Side-chain changes in a minibinder directed at endoribonuclease YbeY

The target was endoribonuclease YbeY from an unclassified member of the Planctomycetota.

Target sequence: MTVGVHWEVDRPAGIDDASIARAATAALAFGGRAGAVVNVVLVDEPTLTRMHVELFDDPAPTDVITVDLGPGASAEEAASDVGPIAVDPFDELFPDDDGPDGELFVSIDRARDVAVERGVSLARETCLYVVHGALHLCGYDDNEPAERARMRAAERDVLRSLGYEDDPLPHDQD

Starting sequence of the 81-residue minibinder: MSEEAKEYLEKLEKLEEIIAALNLDEEFVKIILRLLRIYRLIFLASGKREFSLRSFFRLFVYFYTSPDRRRIRSPSSRRRR

Computed backbone of the complex, before any changes:
Amino acid sequence: MTVGVHWEVDRPAGIDDASIARAATAALAFGGRAGAVVNVVLVDEPTLTRMHVELFDDPAPTDVITVDLGPGASAEEAASDVGPIAVDPFDELFPDDDGPDGELFVSIDRARDVAVERGVSLARETCLYVVHGALHLCGYDDNEPAERARMRAAERDVLRSLGYEDDPLPHDQD
Amino acid sequence: MSEEAKEYLEKLEKLEEIIAALNLDEEFVKIILRLLRIYRLIFLASGKREFSLRSFFRLFVYFYTSPDRRRIRSPSSRRRR
């Protein structure tokens, strides 16, 4: 298993590590990065909001922050008009360092609040954030409307494959 | 916290001090300090997980060569408010 699950808060009832790891694994396979080594870190809202402020200069609460640590160019870097890095020497320079390809920081507080608001389970909402972050590692994005439609379709397909039902309150903004 | 994790934190602090004391180009310094902040935030958020200097320096090279690259992402805030 290449997905680690780390709780920095008490784990609530209704969600377990296996479900989270399965969601990340399914999303990575869907997006073409099966076997990527990924950590999912469950945090509270104040922690993730502090990260959001420091990394994005945005004090709004957020669902998930994704950090891509993988070798070579990311899928988005490879597709951009900026040339990729030709050589990635870091495995040679740090041969005993086996760090992950990605880190997903997920707010369990946001998942809980949104799950209540939308009438879905905590497990489903938490796994949605995990899938969203894992799809970012695979080159998906949600800034532009067409990209966002692709991301939403991928999220839906992955969640269905895990046995979760569609969102009963579609919230299509932009 | 493991002795290895403490050593990595000490190395990060030393590296930050060295960089701040150098009279380097402003954009270069901004990239390095952002990366040190990201690495420190990852450690603080994940507790006792091991550090990866490999990942830190890999991010440095990618930000230095491709400053518009999006290796750090969050969802659109419009969904929440």
């Amino acid at each position: 298993m290449t997905v680690g699950v780390h709780w920095e808060v008490d784990r609530p009832a209704g969600i377990d590590d296996a479900s989270i790891a399965r969601a990340a694994t399914a999303a990575l396979a869907f997006g073409g990065r099966a076997g990527a080594v990924v950590n999912v870190v469950l945090v509270d809202e104040p922690t993730l909001t502090r990260m959001h402020v420091e990394l994005f200069d945005d004090p709004a609460p957020t669902d998930v922050i994704t950090v891509d640590l993988g070798p070579g160019a990311s899928a988005e870097e490879a597709a951009s008009d900026v040339g990729p890095i030709a050589v990635d020497p870091f495995d040679e320079l740090f041969p005993d360092d086996d760090g992950p390809d990605g880190e997903l920081f997920v707010s369990i507080d946001r998942a809980r609040d949104v799950a209540v608001e939308r009438g879905v389970s905590l497990a489903r909402e938490t796994c949605l954030y995990v899938v969203h972050g894992a799809l970012h590692l695979c080159g998906y994005d949600d800034n532009e409307p067409a990209e966002r439609a692709r991301m939403r379709a991928a999220e839906r397909d992955v969640l269905r494959s895990l046995g979760y039902e569609d969102d009963p309150l579609p919230h299509d903004q932009d | 916290m493991s002795e290895e994790a403490k050593e990595y934190l000490e190395k990060l602090e030393k590296l930050e001090e060295i960089i701040a004391a150098l009279n380097l180009d402003e954009e270069f310094v901004k990239i390095i300090l952002r990366l040190l902040r990201i690495y420190r935030l990852i450690f603080l958020a994940s507790g006792k997980r091991e550090f990866s200097l490999r990942s830190f320096f890999r991010l440095f090279v990618y930000f230095y060569t491709s400053p518009d690259r999006r290796r750090i992402r969050s969802p659109s805030s419009r969904r929440r408010r």

All structures and binding outcomes described here were predicted by computer, not measured.

The first round applied Ser46Thr/Phe51Gln/Arg70Tyr/Arg78Lys to the starting binder. Ser46, in helix 2, lay against target Val41. Among the loop residues, Phe51 had no steady partner, Arg70 formed a salt bridge with target Glu76, and Arg78 grazed target Asp174. Predicted affinity following these changes turned out lower. The variant could not be placed reliably on the target, so no single change could be blamed.

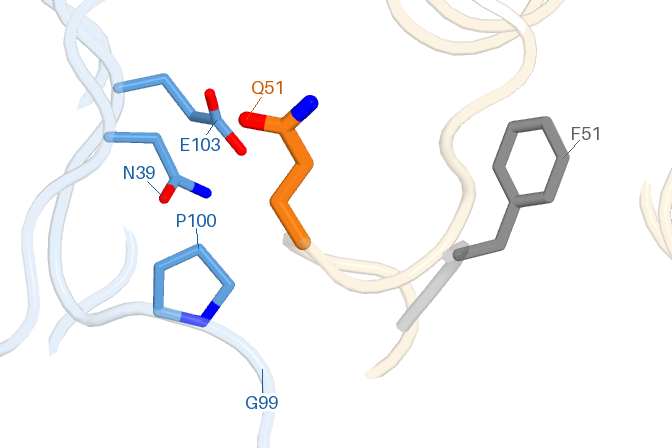
Phe51Gln, laid onto the earlier pose, with the old side chain in gray, the new one in orange and target Asn39, Gly99, Pro100 and Glu103 in blue. The close-ups each come from a single predicted structure, whose polar contacts are dashed; the text goes by what most predictions agree on, which may be fewer bonds.

The second round tried Ala45Glu/Ser55Tyr/Arg73Lys/Arg78Leu. Ala45 in helix 2 touched target Phe105, Ser55 in helix 3 touched target Leu69, and Arg78 was peripheral. The loop residue Arg73 paired backbones with target Thr66 and also reached His136 and Tyr140. Should these changes be adopted, the target was expected to be held more weakly. No dependable pose emerged to explain why, and the starting design was retained.

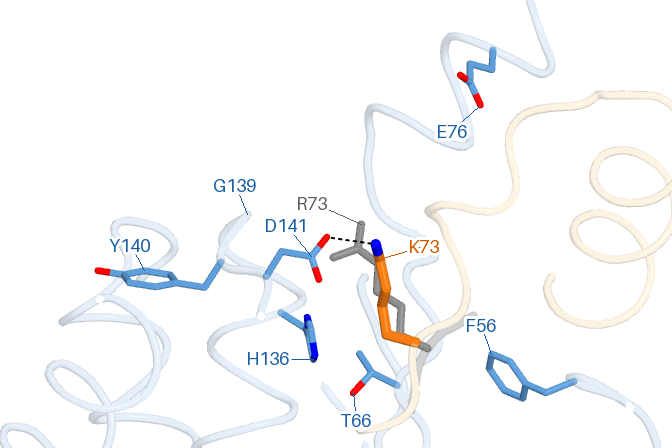
Arg73Lys with target Thr66, His136, Tyr140 and Asp141.

The third round made the single change Leu41Trp in helix 2, where the leucine rested on target Met51, Glu54 and Leu55. If it was made, the binder was predicted to bind about equally well. The indole covered target Thr47, Arg50, Met51 and Glu54 and hydrogen-bonded to Glu54, but binder Ser46 and Arg49 lost contacts. Gains and losses may have cancelled, and the change was not kept.

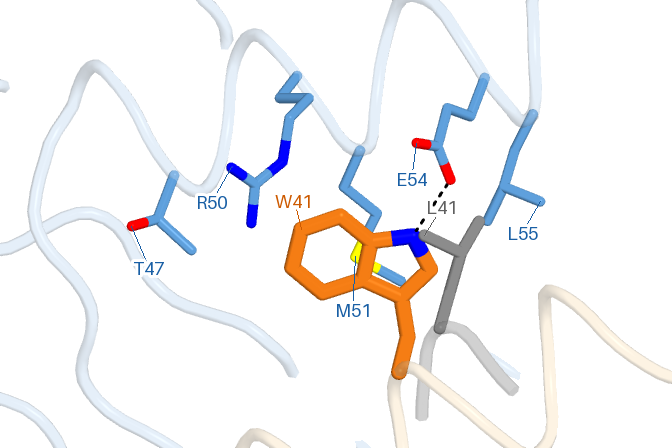
Leu41Trp with target Thr47, Arg50, Met51, Glu54 and Leu55.

The fourth round combined Ala45Leu/Phe57Leu/Leu59Ala/Arg78Lys. Ala45 touched target Phe105 and Arg78 brushed target Asp174, while in helix 3 Phe57 met target Phe90 and Phe94 and Leu59 met target Leu69. When the set was introduced, predicted binding was greatly improved, and this became the best design so far. Leu45 now rested on target Thr47, Leu57 kept both phenylalanine partners, and Ala59 and Lys78 made only marginal contact. Binder Arg34 gained contact with target Leu55, and binder Ile38 with target Met51. Helix 2 may therefore have seated better, although this round alone could not apportion the credit.

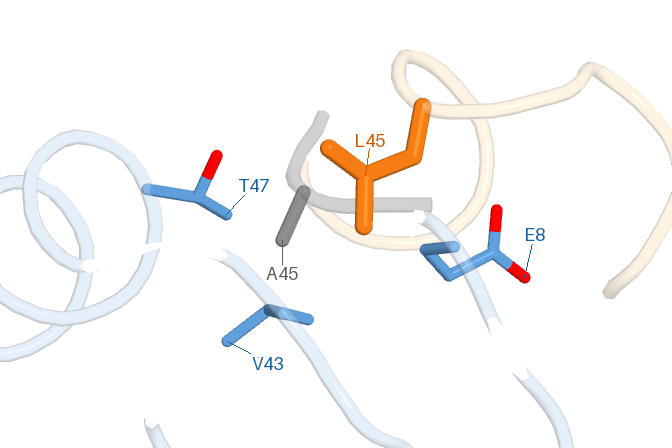
Ala45Leu, with the old binder laid onto the new pose, beside target Glu8, Val43 and Thr47.

The fifth round tested the reversion Leu57Phe, at the leucine lying against target Phe90 and Phe94. It yielded a binder predicted to grip the target less firmly than the best design so far. The pose shifted, Phe57 touched only target Phe90, and the recently gained contacts of binder Arg34 and Ile38 disappeared. Leucine was kept, its smaller, more flexible side chain apparently fitting this aromatic patch without displacing helix 2.

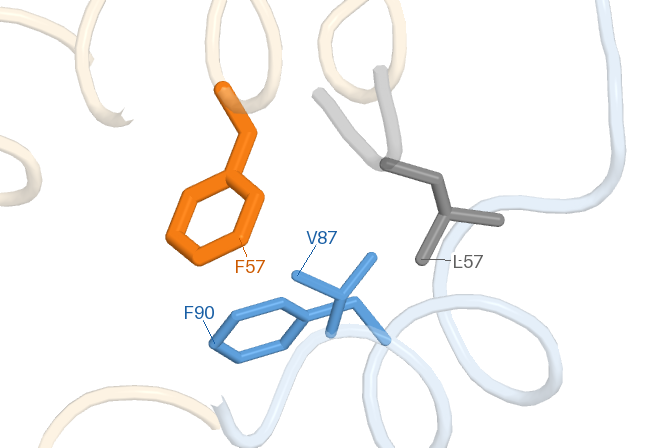
Leu57Phe, with the old binder laid onto the new pose, beside target Val87 and Phe90.

The sixth round introduced Arg71His in the loop after helix 3. The arginine held target Asp68 through a backbone pairing, packing and a salt bridge, and hydrogen-bonded to the backbone of target Gly70. The variant behaved in the prediction as a much improved binder and became the best design so far. His71 kept only the backbone pairing, while binder Tyr62 gained a hydrogen bond to target Asp68, and binder Arg58 one to the backbone of target Pro71. The salt bridge was evidently dispensable, and the shorter side chain may have given helix 3 better access to this stretch of the target.

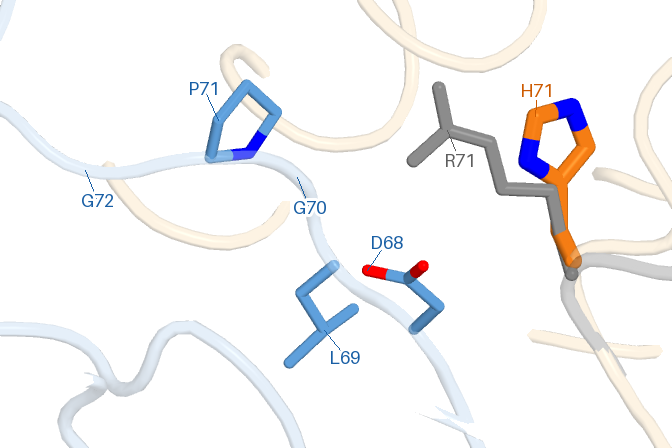
Arg71His with target Asp68, Leu69, Gly70, Pro71 and Gly72.

The seventh round returned to Leu41Trp, in a design where the leucine touched target Arg50 and Met51. Computed affinity following the change turned out far lower. Tryptophan made the same contacts as before, but binder Arg34 lost its links to target Glu54 and Asp57, and binder Ile38 left target Met51. The starting design had lacked these contacts, which may explain why the same bulky ring had been tolerated there.

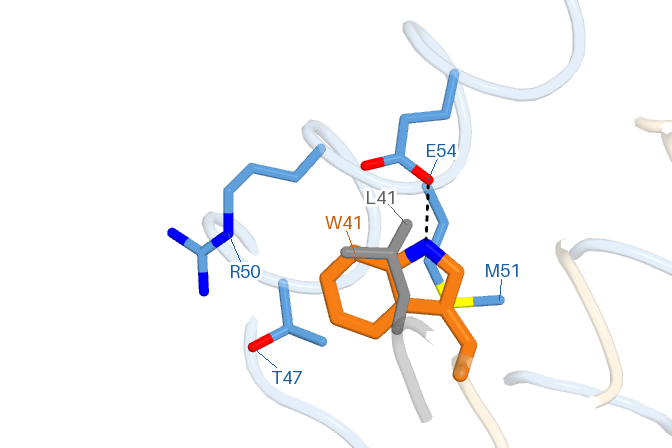
Leu41Trp with target Thr47, Arg50, Met51 and Glu54.

The eighth round made Glu50His in the loop between helices 2 and 3, where the glutamate had no consistent target contact. Should it be adopted, the target was predicted to be held much more weakly. His50 lay against target His6 and hydrogen-bonded to Glu103, but binder Arg49 lost its hold on target His6 and Val41. The histidine seemed to compete with its neighbour for the same strand surface.

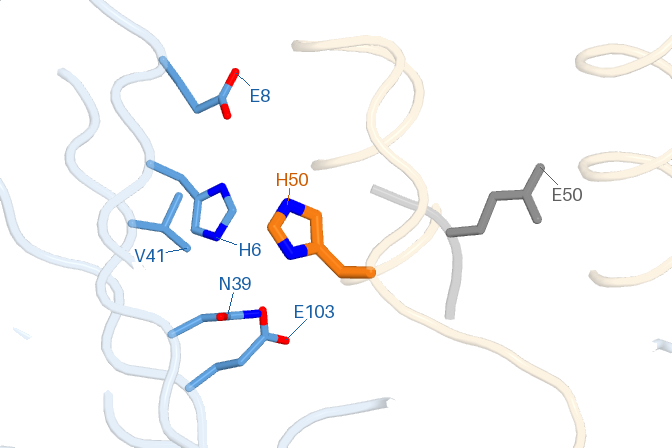
Glu50His, with the old binder laid onto the new pose, beside target His6, Glu8, Val41 and Glu103.

The ninth round combined Tyr39Phe/Arg54Pro/Arg73Met/Ser76Thr. Tyr39 in helix 2 hydrogen-bonded to target Glu103, and Arg54 in helix 3 formed salt bridges with target Asp88 and Asp91. In the loop, Arg73 paired with target Asp141 and Ser76 contacted target Asp142. If these changes were made, the binder was expected to bind far worse. No reliable pose was obtained. Removing two positive charges from acidic surroundings and placing proline in a helix were plausible causes, but neither was tested alone.

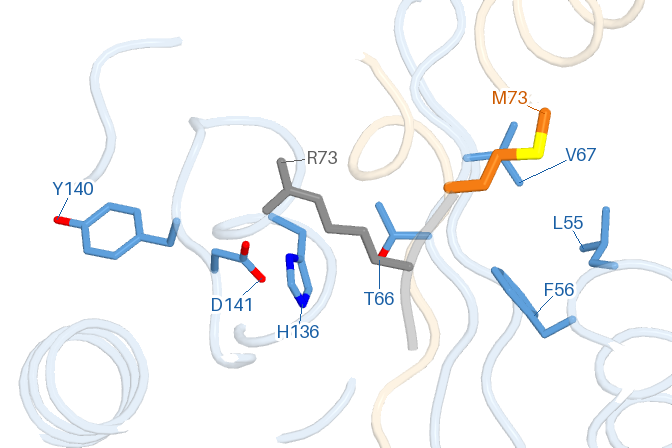
Arg73Met with target Thr66, His136, Tyr140 and Asp141.

The tenth round tried Arg34Lys in helix 2. The arginine hydrogen-bonded to the backbones of target Glu54 and Leu55 and formed a salt bridge with Asp57. When lysine was introduced, modelled binding was left essentially unchanged, and arginine was retained. Lys34 kept only the hydrogen bond and packing with target Leu55, suggesting that the other interactions added little by themselves.

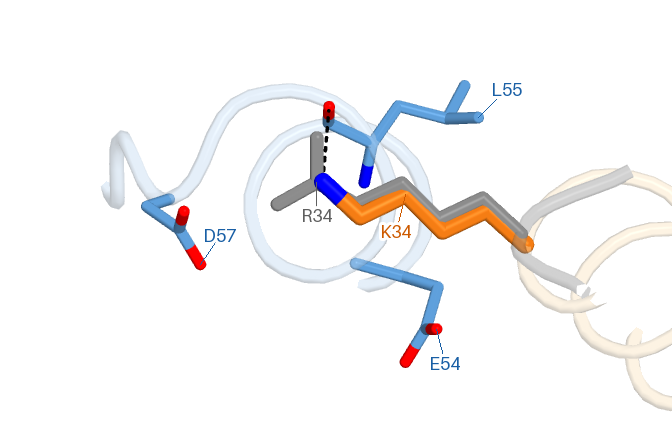
Arg34Lys with target Glu54, Leu55 and Asp57.

The eleventh round applied Arg34Leu/Ser46Val/Leu57Glu/Ser74Trp. Arg34 held target Glu54, Leu55 and Asp57, Ser46 hydrogen-bonded to target Glu8, and Leu57 lay on target Phe90 and Phe94. The loop residue Ser74 hydrogen-bonded to target His52 and touched Phe56. The set yielded a binder predicted to grip far less firmly. Without a trustworthy pose the cause remained uncertain, though a carboxylate against the aromatic patch and an indole in a serine's space both seemed unfavourable.

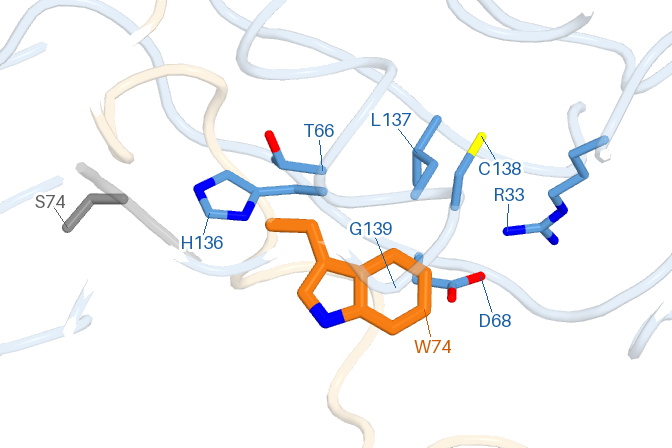
Ser74Trp, laid onto the earlier pose, with target Thr66, Asp68, His136 and Gly139.

The twelfth round made Ile38Val in helix 2, shortening a side chain that touched target Met51, Glu54 and Leu55. The variant behaved as a compromised binder in the prediction. Val38 kept target Leu55 and reached Phe105 but lost the other two partners, while binder Leu45 and Ser46 came away from target Glu8. Isoleucine's extra carbon probably helped fill the space against the target helix.

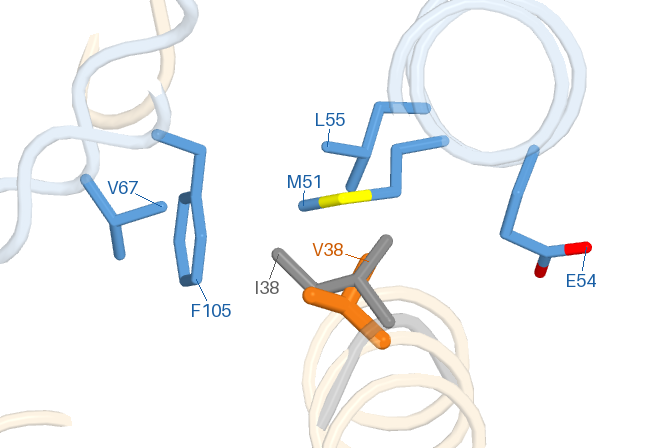
Ile38Val with target Met51, Glu54, Leu55 and Phe105.

The thirteenth round introduced Arg58Tyr in helix 3. The arginine hydrogen-bonded to the target backbone at Gly70, Pro71 and Pro100, leaned on Phe90 and formed a salt bridge with Asp101. Predicted affinity following the change turned out far lower, and the complex could not be modelled with confidence. A neutral phenol presumably could not replace a charged group that donated hydrogen bonds in several directions.

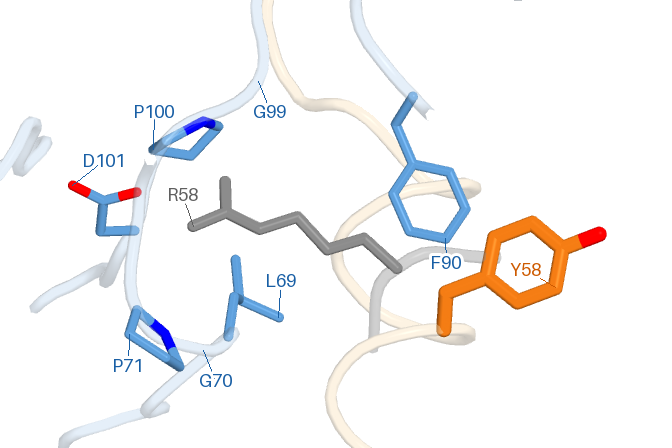
Arg58Tyr, laid onto the earlier pose, with target Gly70, Pro71, Phe90, Pro100 and Asp101.

The fourteenth round tested Pro75Tyr, at a loop proline nestled against target Val64 and His132. Should it be adopted, the target was expected to be held more weakly. Tyr75 kept both partners and added backbone hydrogen bonds to target Thr62, Asp63 and Val64, but binder Ser76 let go of target Asp142. The new bonds may have come at the price of a less favourable path for the loop.

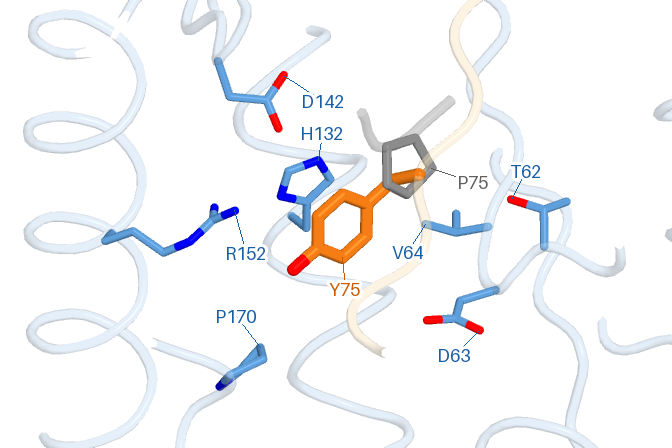
Pro75Tyr with target Thr62, Asp63, Val64, His132 and Asp142.

The fifteenth round made Leu41Val, at the leucine touching target Arg50 and Met51. If this change was made, the binder was predicted to bind far worse. Val41 met target Met51, Glu54, Leu55 and Phe105, while binder Arg34 lost contacts with target Glu54, Leu55 and Asp57. Since lysine at position 34 had shed some of these harmlessly, the loss probably signalled a wider reseating of helix 2, which in this design suited leucine better than either a larger or a smaller residue.

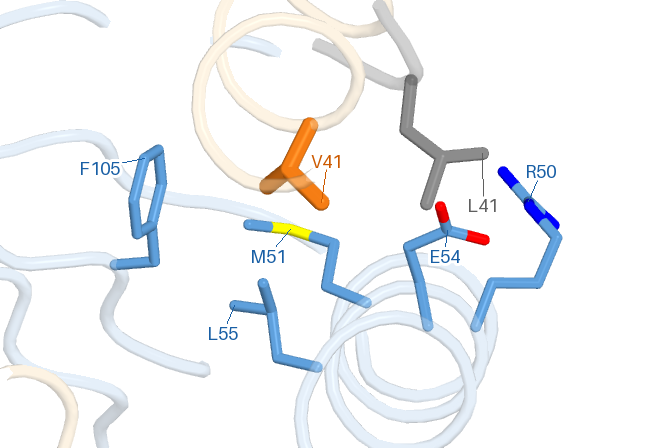
Leu41Val with target Arg50, Met51, Glu54, Leu55 and Phe105.

The sixteenth round tried Arg37Asn in helix 2, where the arginine lay along target Glu54 in a salt bridge. When it was introduced into the best design so far, computed binding was weakened. Asn37 still touched the glutamate and hydrogen-bonded to it, but binder Leu41 lost target Met51. A short neutral amide was apparently an incomplete substitute for the charge pair.

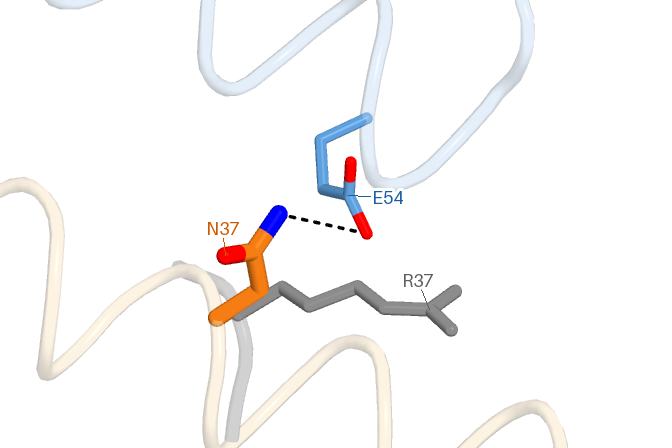
Arg37Asn with target Glu54.

The seventeenth round introduced Ser74Met, replacing the loop serine that hydrogen-bonded to target His52 and touched Phe56. It yielded a binder expected to grip the target less firmly. Met74 touched both residues without the hydrogen bond, and binder Arg73 lost its salt bridge to target Asp141. The site appeared to prefer a small hydroxyl to hydrophobic bulk.

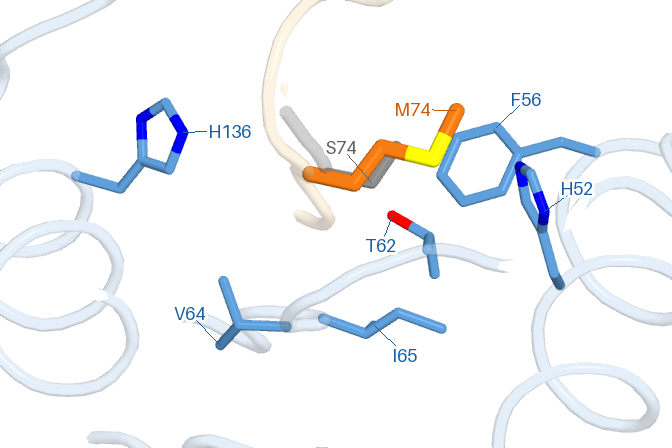
Ser74Met with target His52, Phe56, Val64 and His136.

The eighteenth round made Pro75Thr, again at the proline against target Val64 and His132. The variant behaved in the prediction as a severely compromised binder. Thr75 formed the same backbone bonds as tyrosine had and hydrogen-bonded to target His132, but no longer packed against Val64. The pose shifted, and binder Arg34 and Arg37 lost contacts with target Glu54. Both replacements suggested that proline's rigid ring set the course of the loop, with tyrosine perhaps costing less because it preserved the packing.

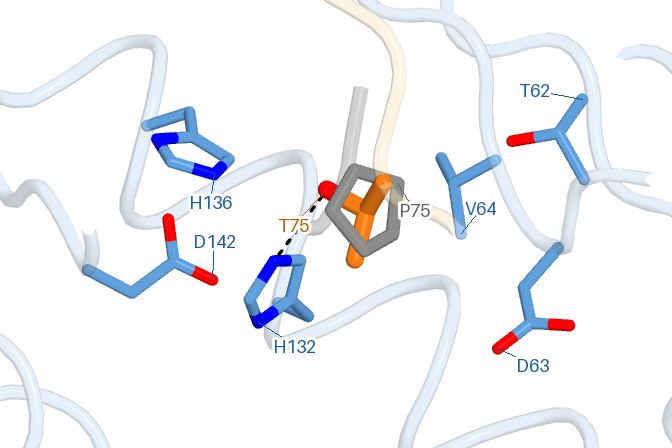
Pro75Thr with target Thr62, Asp63, Val64 and His132.

The best design overall came from the sixth round. It carried Ala45Leu/Phe57Leu/Leu59Ala/Arg71His/Arg78Lys, had a confidently modelled interface and was predicted to bind far better than the starting design.

Final sequence: MSEEAKEYLEKLEKLEEIIAALNLDEEFVKIILRLLRIYRLIFLLSGKREFSLRSFLRAFVYFYTSPDRRHIRSPSSKRRR

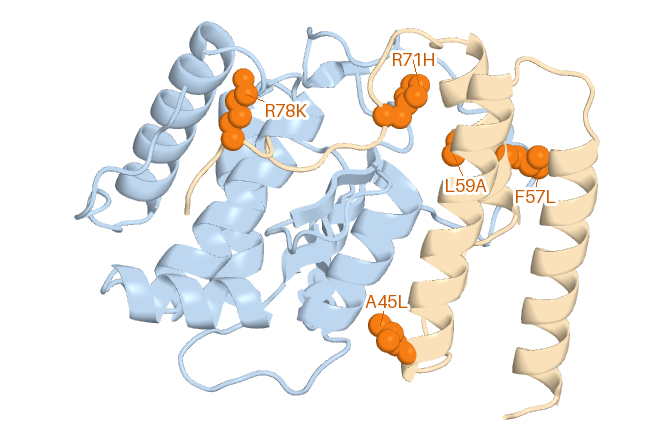
The final complex, with the target in pale blue, the binder in pale orange and the side chains that differ from the start as orange spheres.

Taken together, the predictions favoured medium-sized aliphatic side chains at the target's hydrophobic patches: binder Ile38 and Leu41 against the helix bearing target Met51, and binder Leu57 against target Phe90 and Phe94. Nearby they favoured positive residues, namely binder Arg58 between target Asp101 and the surrounding loop backbones, binder Arg37 opposite target Glu54, and either arginine or lysine at binder position 34. Binder Tyr39, Arg49, Arg54 and Arg73 also engaged acidic target residues but were never changed alone, and the separate contributions of binder Leu45, Ala59 and Lys78 likewise remained unresolved.

In the binder's C-terminal loop, which paired with the target backbone at Thr66 and Asp68, the predictions favoured histidine over arginine at position 71, a small hydrogen-bonding serine at 74 and proline at 75. In the final design's setting they disfavoured shortening the binder's side chains at 38 or 41, placing aromatic rings at 41 or 58, and putting histidine at 50, just as they had earlier disfavoured phenylalanine at 57. Extra contacts at a changed residue were a poor guide to predicted affinity, since they often came with losses elsewhere in the interface.